Designing a minibinder against a DUF1569 domain-containing protein

The binder covers a largely hydrophobic surface on a DUF1569 domain-containing protein from Planctomycetales. A helical stretch rich in leucine, methionine and phenylalanine has lysines along one edge and leads into a proline-rich loop. All structures and effects described here are computed, not measured.

The target sequence is: MNVNTKKVSGRRELRFDSFDDLLAEAERLCAGEVKMLGNWTLAQMLEHIASGLNSTIDGSSFKAPLILRLVLAPLMKKKFLNKGLAPGFPIPKDAEAQFLPKDDAEIDAGLKALRAAIERLISTDELANHPLFGKLTRDESDNFQLRHAEMHLSFAIPVD

The starting binder, 63 residues long, is: DSDDEERRYVREALRNGAKYLEALARRAARGADGLTEEEEEEEEELEDNLMRPLQYFLPFPQQ

Computed backbone of the complex, before any changes:
Amino acid sequence: MNVNTKKVSGRRELRFDSFDDLLAEAERLCAGEVKMLGNWTLAQMLEHIASGLNSTIDGSSFKAPLILRLVLAPLMKKKFLNKGLAPGFPIPKDAEAQFLPKDDAEIDAGLKALRAAIERLISTDELANHPLFGKLTRDESDNFQLRHAEMHLSFAIPVD
Amino acid sequence: DSDDEERRYVREALRNGAKYLEALARRAARGADGLTEEEEEEEEELEDNLMRPLQYFLPFPQQ
């Protein structure tokens, strides 16, 4: 499937206040039938979201250029936290091993990975630097991950 | 390739960032109450235009 995710219509509007909200929605989607509007399966999406969560502890395999990190990123951090993320950006080549989900991802494994990543994050005090924004507070880092998950799960439409 | 795509996003971010910095300087010189409605709308558009290329460097949306 080769969908242009920048132009997809019909995405849901989601807003998670906590990782409990995220996990509840993921479990709900896994329990029923879902129409996926983009190129990824629900399993791939869950695996990818989990990799994002784990990267807040393990660090990212790439880093934005210095000029962006020092000048432009600080100006825009609050805007990203408030407005959320747009879809359709490629994963940088240097980040594919860490963030690109497997072709044969399974739903049960993806949900387990997501649950494990959340549990790991809750039990971890010190976070790695963000590849664009550098050092984030715990709240800032958590909110970026929630906005990331909202963007992806907006493509998953429960079938009535 | 991915290097050319990254350079394109960087170039776009720098171009739109310069325009946004000019808008912030205007706001600093006048304060928020001194901006016209058109200038306020322009600032919002400039923010969105800068957000777009910067997002390439965030947690990794692909679909």
């Amino acid at each position: 499937m080769n969908v242009n995710t920048k132009k997809v219509s019909g995405r849901r509007e989601l807003r998670f206040d906590s990782f409990d909200d995220l996990l509840a929605e993921a479990e709900r989607l896994c329990a029923g039938e879902v129409k996926m509007l983009g190129n990824w399966t629900l399993a791939q999406m869950l695996e990818h979201i989990a990799s994002g969560l784990n990267s807040t502890i393990d660090g990212s395999s790439f880093k934005a250029p210095l000029i962006l990190r020092l000048v432009l990123a600080p100006l825009m951090k609050k805007k990203f936290l408030n407005k959320g993320l747009a879809p359709g950006f490629p994963i940088p080549k240097d980040a594919e091993a860490q963030f690109l989900p497997k072709d044969d991802a399974e739903i049960d494994a993806g949900l387990k990975a997501l649950r494990a990543a959340i549990e790991r994050l809750i039990s971890t005090d010190e976070l790695a630097n963000h590849p664009l924004f550098g050092k984030l507070t715990r709240d800032e880092s958590d909110n970026f991950q929630l906005r990331h998950a909202e963007m992806h799960l907006s493509f998953a439409i429960p079938v009535d | 390739d991915s290097d050319d795509e990254e350079r394109r996003y960087v170039r776009e971010a720098l171009r739109n960032g310069a325009k946004y910095l000019e808008a912030l300087a205007r706001r600093a010189a006048r304060g928020a109450d001194g901006l016209t409605e058109e200038e306020e709308e322009e600032e919002e558009e400039l923010e969105d235009n800068l957000m777009r290329p910067l997002q390439y460097f965030l947690p990794f949306p692909q679909q």

The binder's first helix lies against target I67, L75 and M76. Its second runs past target L72, K79, F80 and F89, and its tail reaches target W40 and F155. Every mutation is in the binder, and each variant is built on and compared with the best design so far.

The first variant changes M to W at position 51 and L to F at position 54, both in the second helix, and is predicted to bind more weakly. W51 gives up methionine's contacts with target M76 and K79 but reaches L85 and hydrogen bonds to the G84 backbone. F54 trades target M76 for A73 and L132. Binder Q55 loses its packing against target F80, L85 and A86, so the two bulky rings may displace their neighbour.

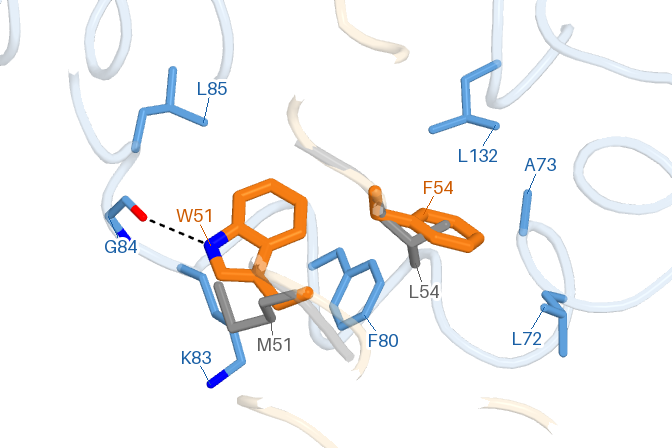
M to W at position 51 and L to F at position 54 near target L72, F80, K83 and G84, with old side chains gray, new ones orange and target residues blue. These views use one predicted model apiece and draw its polar contacts as dashes; the discussion ignores those that don't recur across predictions.

Changing R to Y at position 52, in the second helix, and L to V at position 58, in the tail, gives a design expected to be a stronger binder. Y52 keeps arginine's contact with target F89 and adds a hydrogen bond to K6. Removing a positive charge near that lysine could also help. The smaller V58 stays on target F80 and touches H130 in place of L132 and F133. Either mutation could be responsible, and both are carried forward.

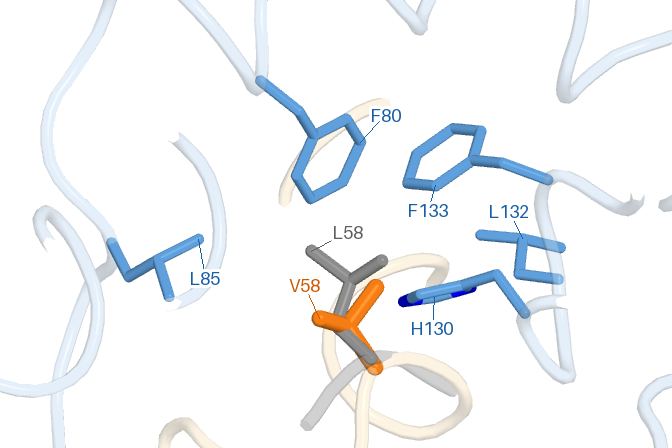
L to V at position 58, with target F80, H130, L132 and F133.

With L to I at position 21 in the first helix and M to Y at position 51, the next variant is predicted to bind more tightly. I21 rests on target L75 as leucine did. Y51 leaves target M76, holds on to K79, F80 and K83, and hydrogen bonds to the G84 backbone. That bond is a plausible contributor, although W51 also makes it in a variant predicted to be weaker. This becomes the best design so far.

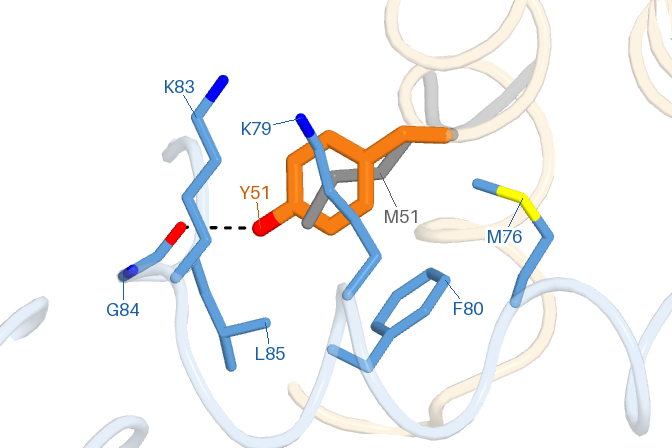
M to Y at position 51, with target M76, K79, F80, K83 and G84.

E to Y at position 6 in the first helix, together with P to L at position 61 in the tail, leaves predicted binding about the same. Both old residues only graze the target in the best design so far. Y6 now packs against target F62 and P65, and L61 against L85, F89 and M151. The added hydrophobic contact brings no evident benefit, and neither mutation is kept.

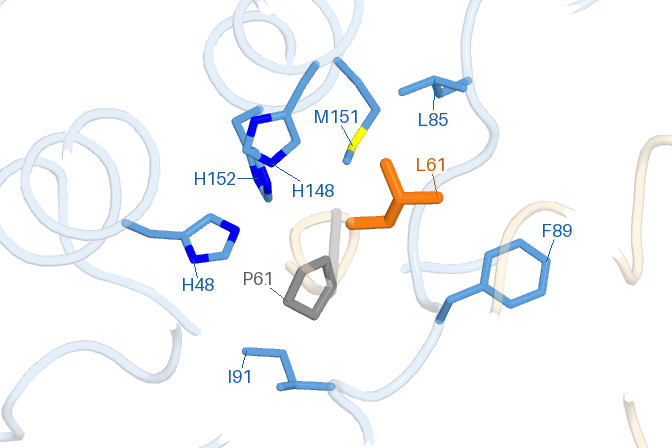
P to L at position 61, with target L85, F89 and M151.

Pairing P to L at position 61 with Q to G at position 62 also makes little predicted difference. L61 makes the same hydrophobic contacts and adds a backbone hydrogen bond to target H152. G62 loses glutamine's packing on target F89 but retains the bond between their backbones, which needs no side chain. The best design so far stands.

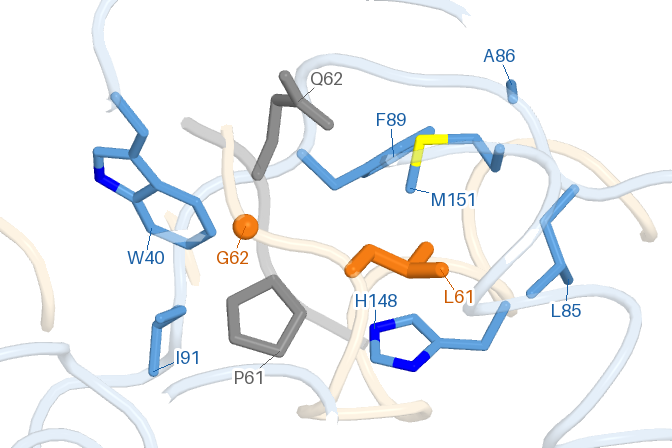
P to L at position 61 and Q to G at position 62, with target L85, F89 and M151.

A variant with A to G at position 13 in the first helix and Y to F at position 52 is expected to be a much weaker binder. Position 13 hardly meets the target either way, though glycine can destabilize a helix. F52 still lies against target F89, but without a hydroxyl it cannot hydrogen bond to K6. Either effect could explain the drop.

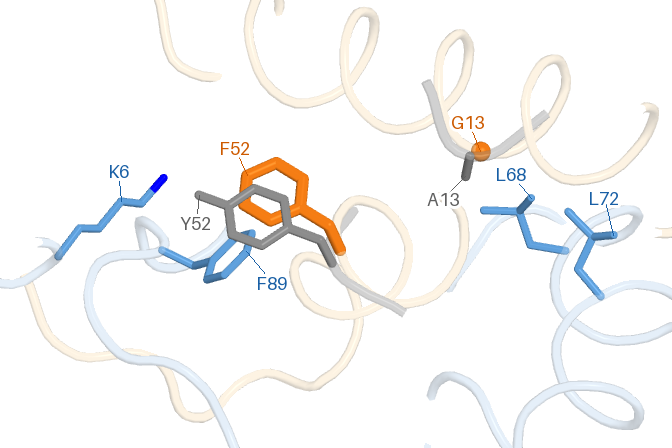
A to G at position 13 and Y to F at position 52, with target K6, L68, L72 and F89.

E to N at position 6 and Q to S at position 62 leave the design predicted to bind about as tightly as before. N6 remains at the fringe, brushing target F62. S62 keeps the backbone bond to target F89, adds hydrogen bonds to that backbone and to H152, and touches I91. These gains do not show in the outcome, and the variant is set aside.

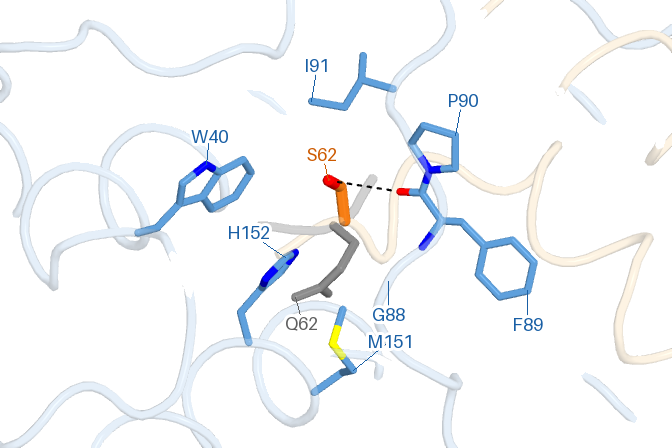
Q to S at position 62, with target F89, I91 and H152.

The design is predicted to bind far more weakly with Y to E at position 56 in the second helix and F to M at position 60 in the tail. Y56 lies against target P90 and P92, a favourable pairing of aromatic and proline rings, whereas E56 touches only F89. M60 keeps target H148 and adds Q145. Binder Y9, F57 and V58 also lose contacts. Replacing the ring at 56 with a charge is a likely cost, though position 60 may share in it.

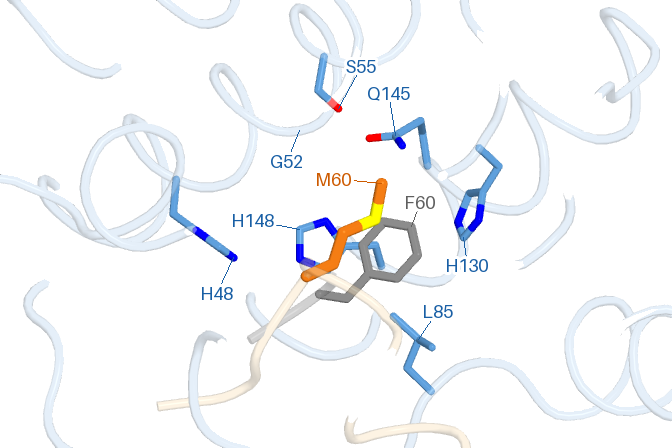
F to M at position 60, with target Q145 and H148.

Combining E to D at position 47 in the second helix with Y to F at position 52 yields what is expected to be a much weaker binder. The shorter D47 preserves the salt bridge to target K79 but no longer reaches M76. F52 again lacks the bond to target K6. Two large losses now share this mutation, which suggests the hydroxyl matters, although neither variant isolates it.

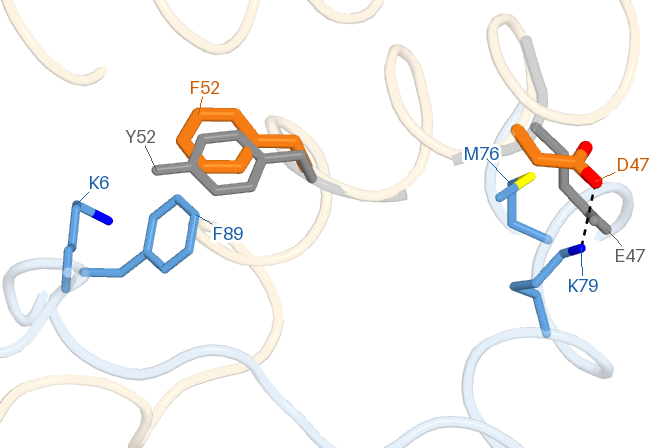
E to D at position 47 and Y to F at position 52, with target K6, M76, K79 and F89.

A to G at position 13 with L to S at position 54 is predicted to bind far more weakly. No reliable bound structure emerges, so the new contacts are unknown. L54 ordinarily sits against target M76 and F80, and a small polar serine would probably cover that greasy patch poorly. The glycine may add to the damage.

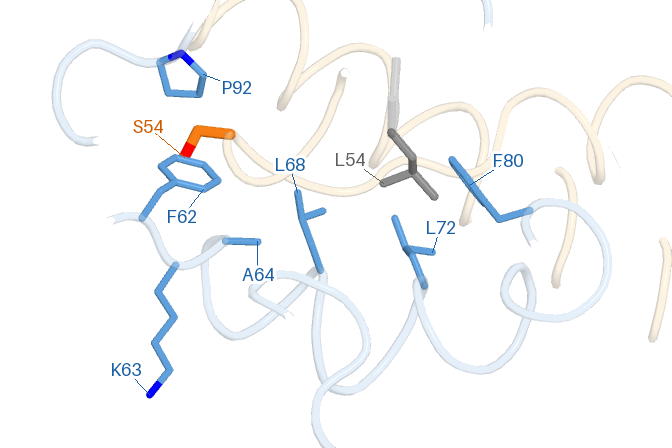
L to S at position 54, laid onto the earlier design's pose, with target L68, L72 and F80.

The variant carrying Q to L at position 55 in the second helix and Q to S at position 63, the tail's tip, is expected to be a weaker binder. L55 keeps target F80 and F89 but loses A86, whose backbone needs a polar partner for hydrogen bonding. S63 stays on target F155, loses W40, and shifts its backbone bond from T5 to N39. Either glutamine may be missed.

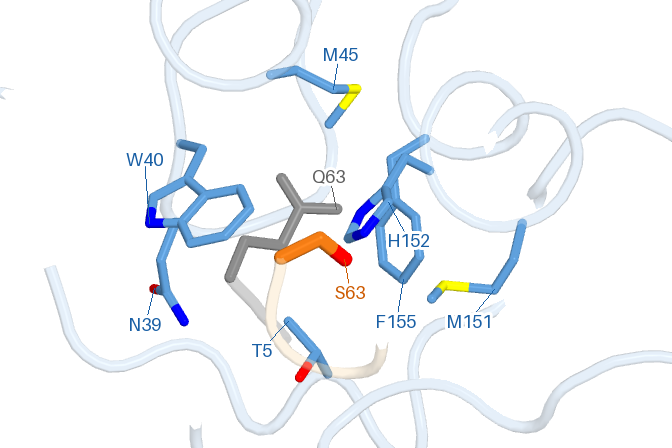
Q to S at position 63, with target T5, N39, W40 and F155.

Predicted binding also weakens with Y to H at position 56 and Q to F at position 62. H56 keeps target P90 and gains F89 but loses P92. F62 spreads across target W40, F89, P90 and I91, while binder Q63 loses W40. As with glutamate, leaving the second proline uncovered may be costly, and the new phenylalanine may compete with its neighbour.

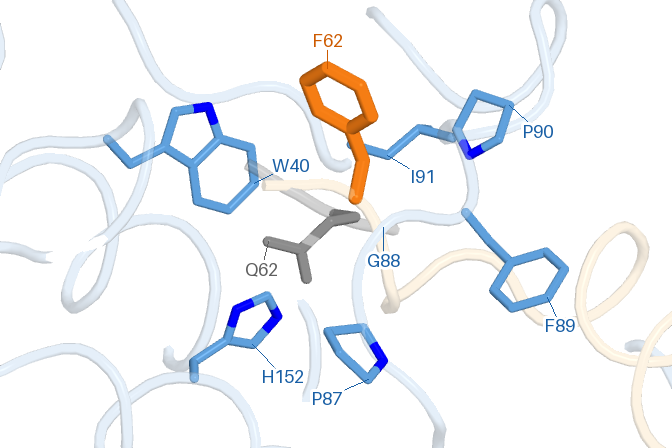
Q to F at position 62, with target W40, F89, P90 and I91.

V to L at position 10 in the first helix, plus Y to D at position 51, is predicted to bind more weakly. L10 packs against target P65 and L68, where valine only skims P65. D51 forms a salt bridge with target K83 and touches M76, but gives up K79, F80 and the G84 hydrogen bond. A charge pair seems a poor substitute for the tyrosine, though L10 could also contribute.

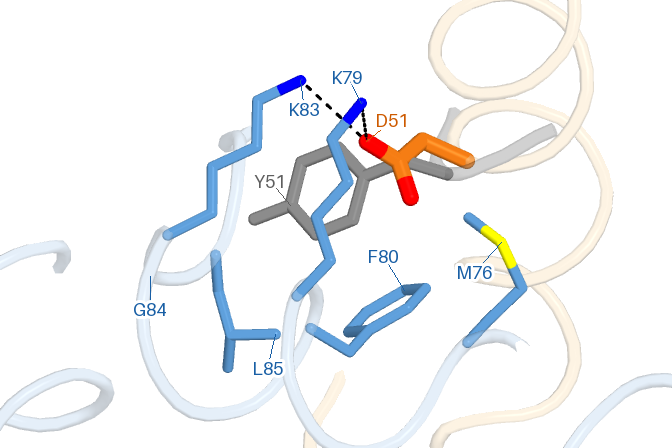
Y to D at position 51, with target M76, K79, F80, K83 and G84.

Mutating D to E at position 48 and L to H at position 50, both in the second helix, is expected to make a far weaker binder. The modelled placement is too uncertain to read contacts from. Beforehand, D48 forms salt bridges with target K79 and K83, and L50 lies against L72 and M76. Glutamate preserves the charge, so a polar histidine on hydrophobic surface is the likelier problem.

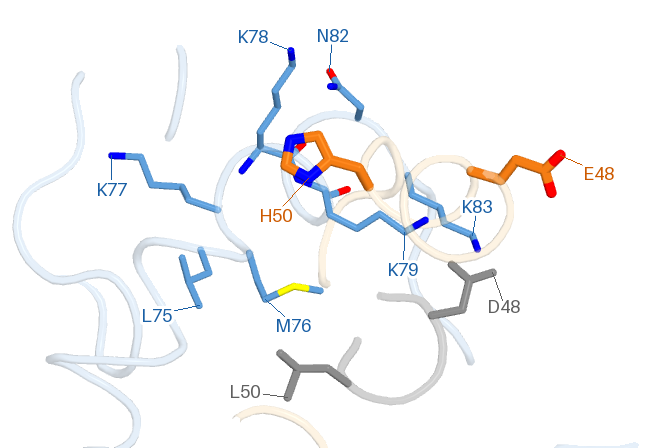
D to E at position 48 and L to H at position 50, laid onto the earlier design's pose, with target M76, K79 and K83.

With D to Q at position 48 and Q to T at position 62, predicted binding is essentially unchanged. Q48 hydrogen bonds to the same target lysines, suggesting that a neutral polar group can serve here. T62 leaves target F89 for P87, G88 and M151 and hydrogen bonds to H152. The mutations are not adopted.

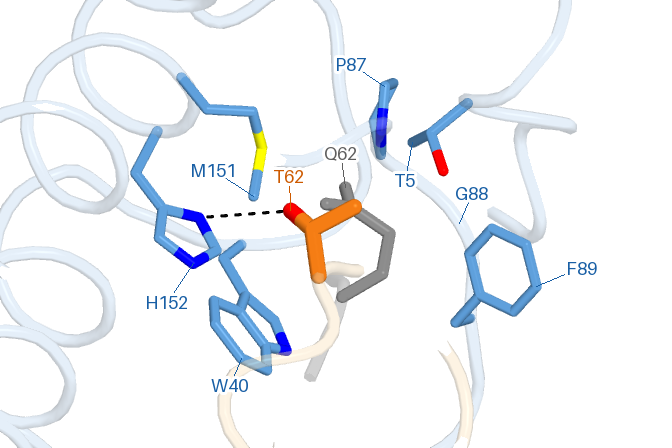
Q to T at position 62, with target P87, G88, M151 and H152.

L to W at position 54 with Q to Y at position 62 is predicted to bind much more weakly, and no trustworthy pose is found. Tryptophan may be too large for leucine's place against target M76 and F80. Tyrosine may crowd the tail near target F89, but these explanations remain guesses.

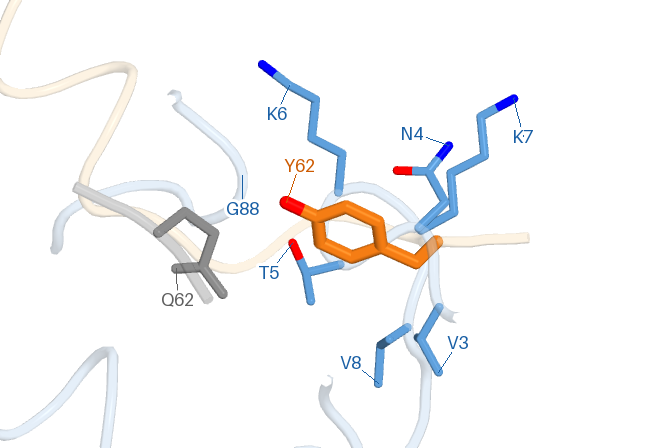
Q to Y at position 62, laid onto the earlier design's pose, with target T5, K6 and G88.

The best design overall is the third variant, which carries I21, Y51, Y52 and V58. It has a confidently modelled interface and is predicted to bind far more tightly than the start.

Its sequence is: DSDDEERRYVREALRNGAKYIEALARRAARGADGLTEEEEEEEEELEDNLYYPLQYFVPFPQQ

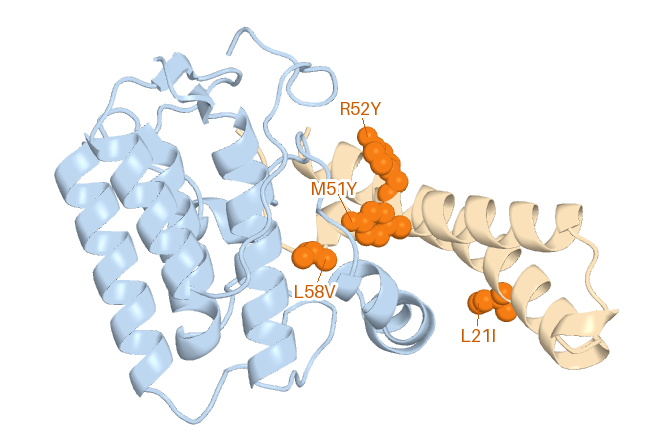
The final complex, with the target pale blue, the binder pale orange and side chains that differ from the start as orange spheres.

Because mutations come in pairs, individual preferences are inferences. The predictions favor a hydrophobic centre, with binder leucines at 50 and 54 covering target L72, M76 and F80, supported by I21 on target L75 and V58 on F80. Around it they favor side chains that both pack and hydrogen bond: Y51 to target G84, Y52 to K6, and Q55 to A86. Binder Y56 suits the target's prolines, while E47 and an acidic or polar residue at 48 meet its lysines. Positions 6 and 61 appear tolerant, as does 62 for small residues. The predictions argue against polar residues at 50 or 54, aromatic rings at 54 or 62, acids at 51 or 56, glycine at 13, and removing the hydroxyl at 52.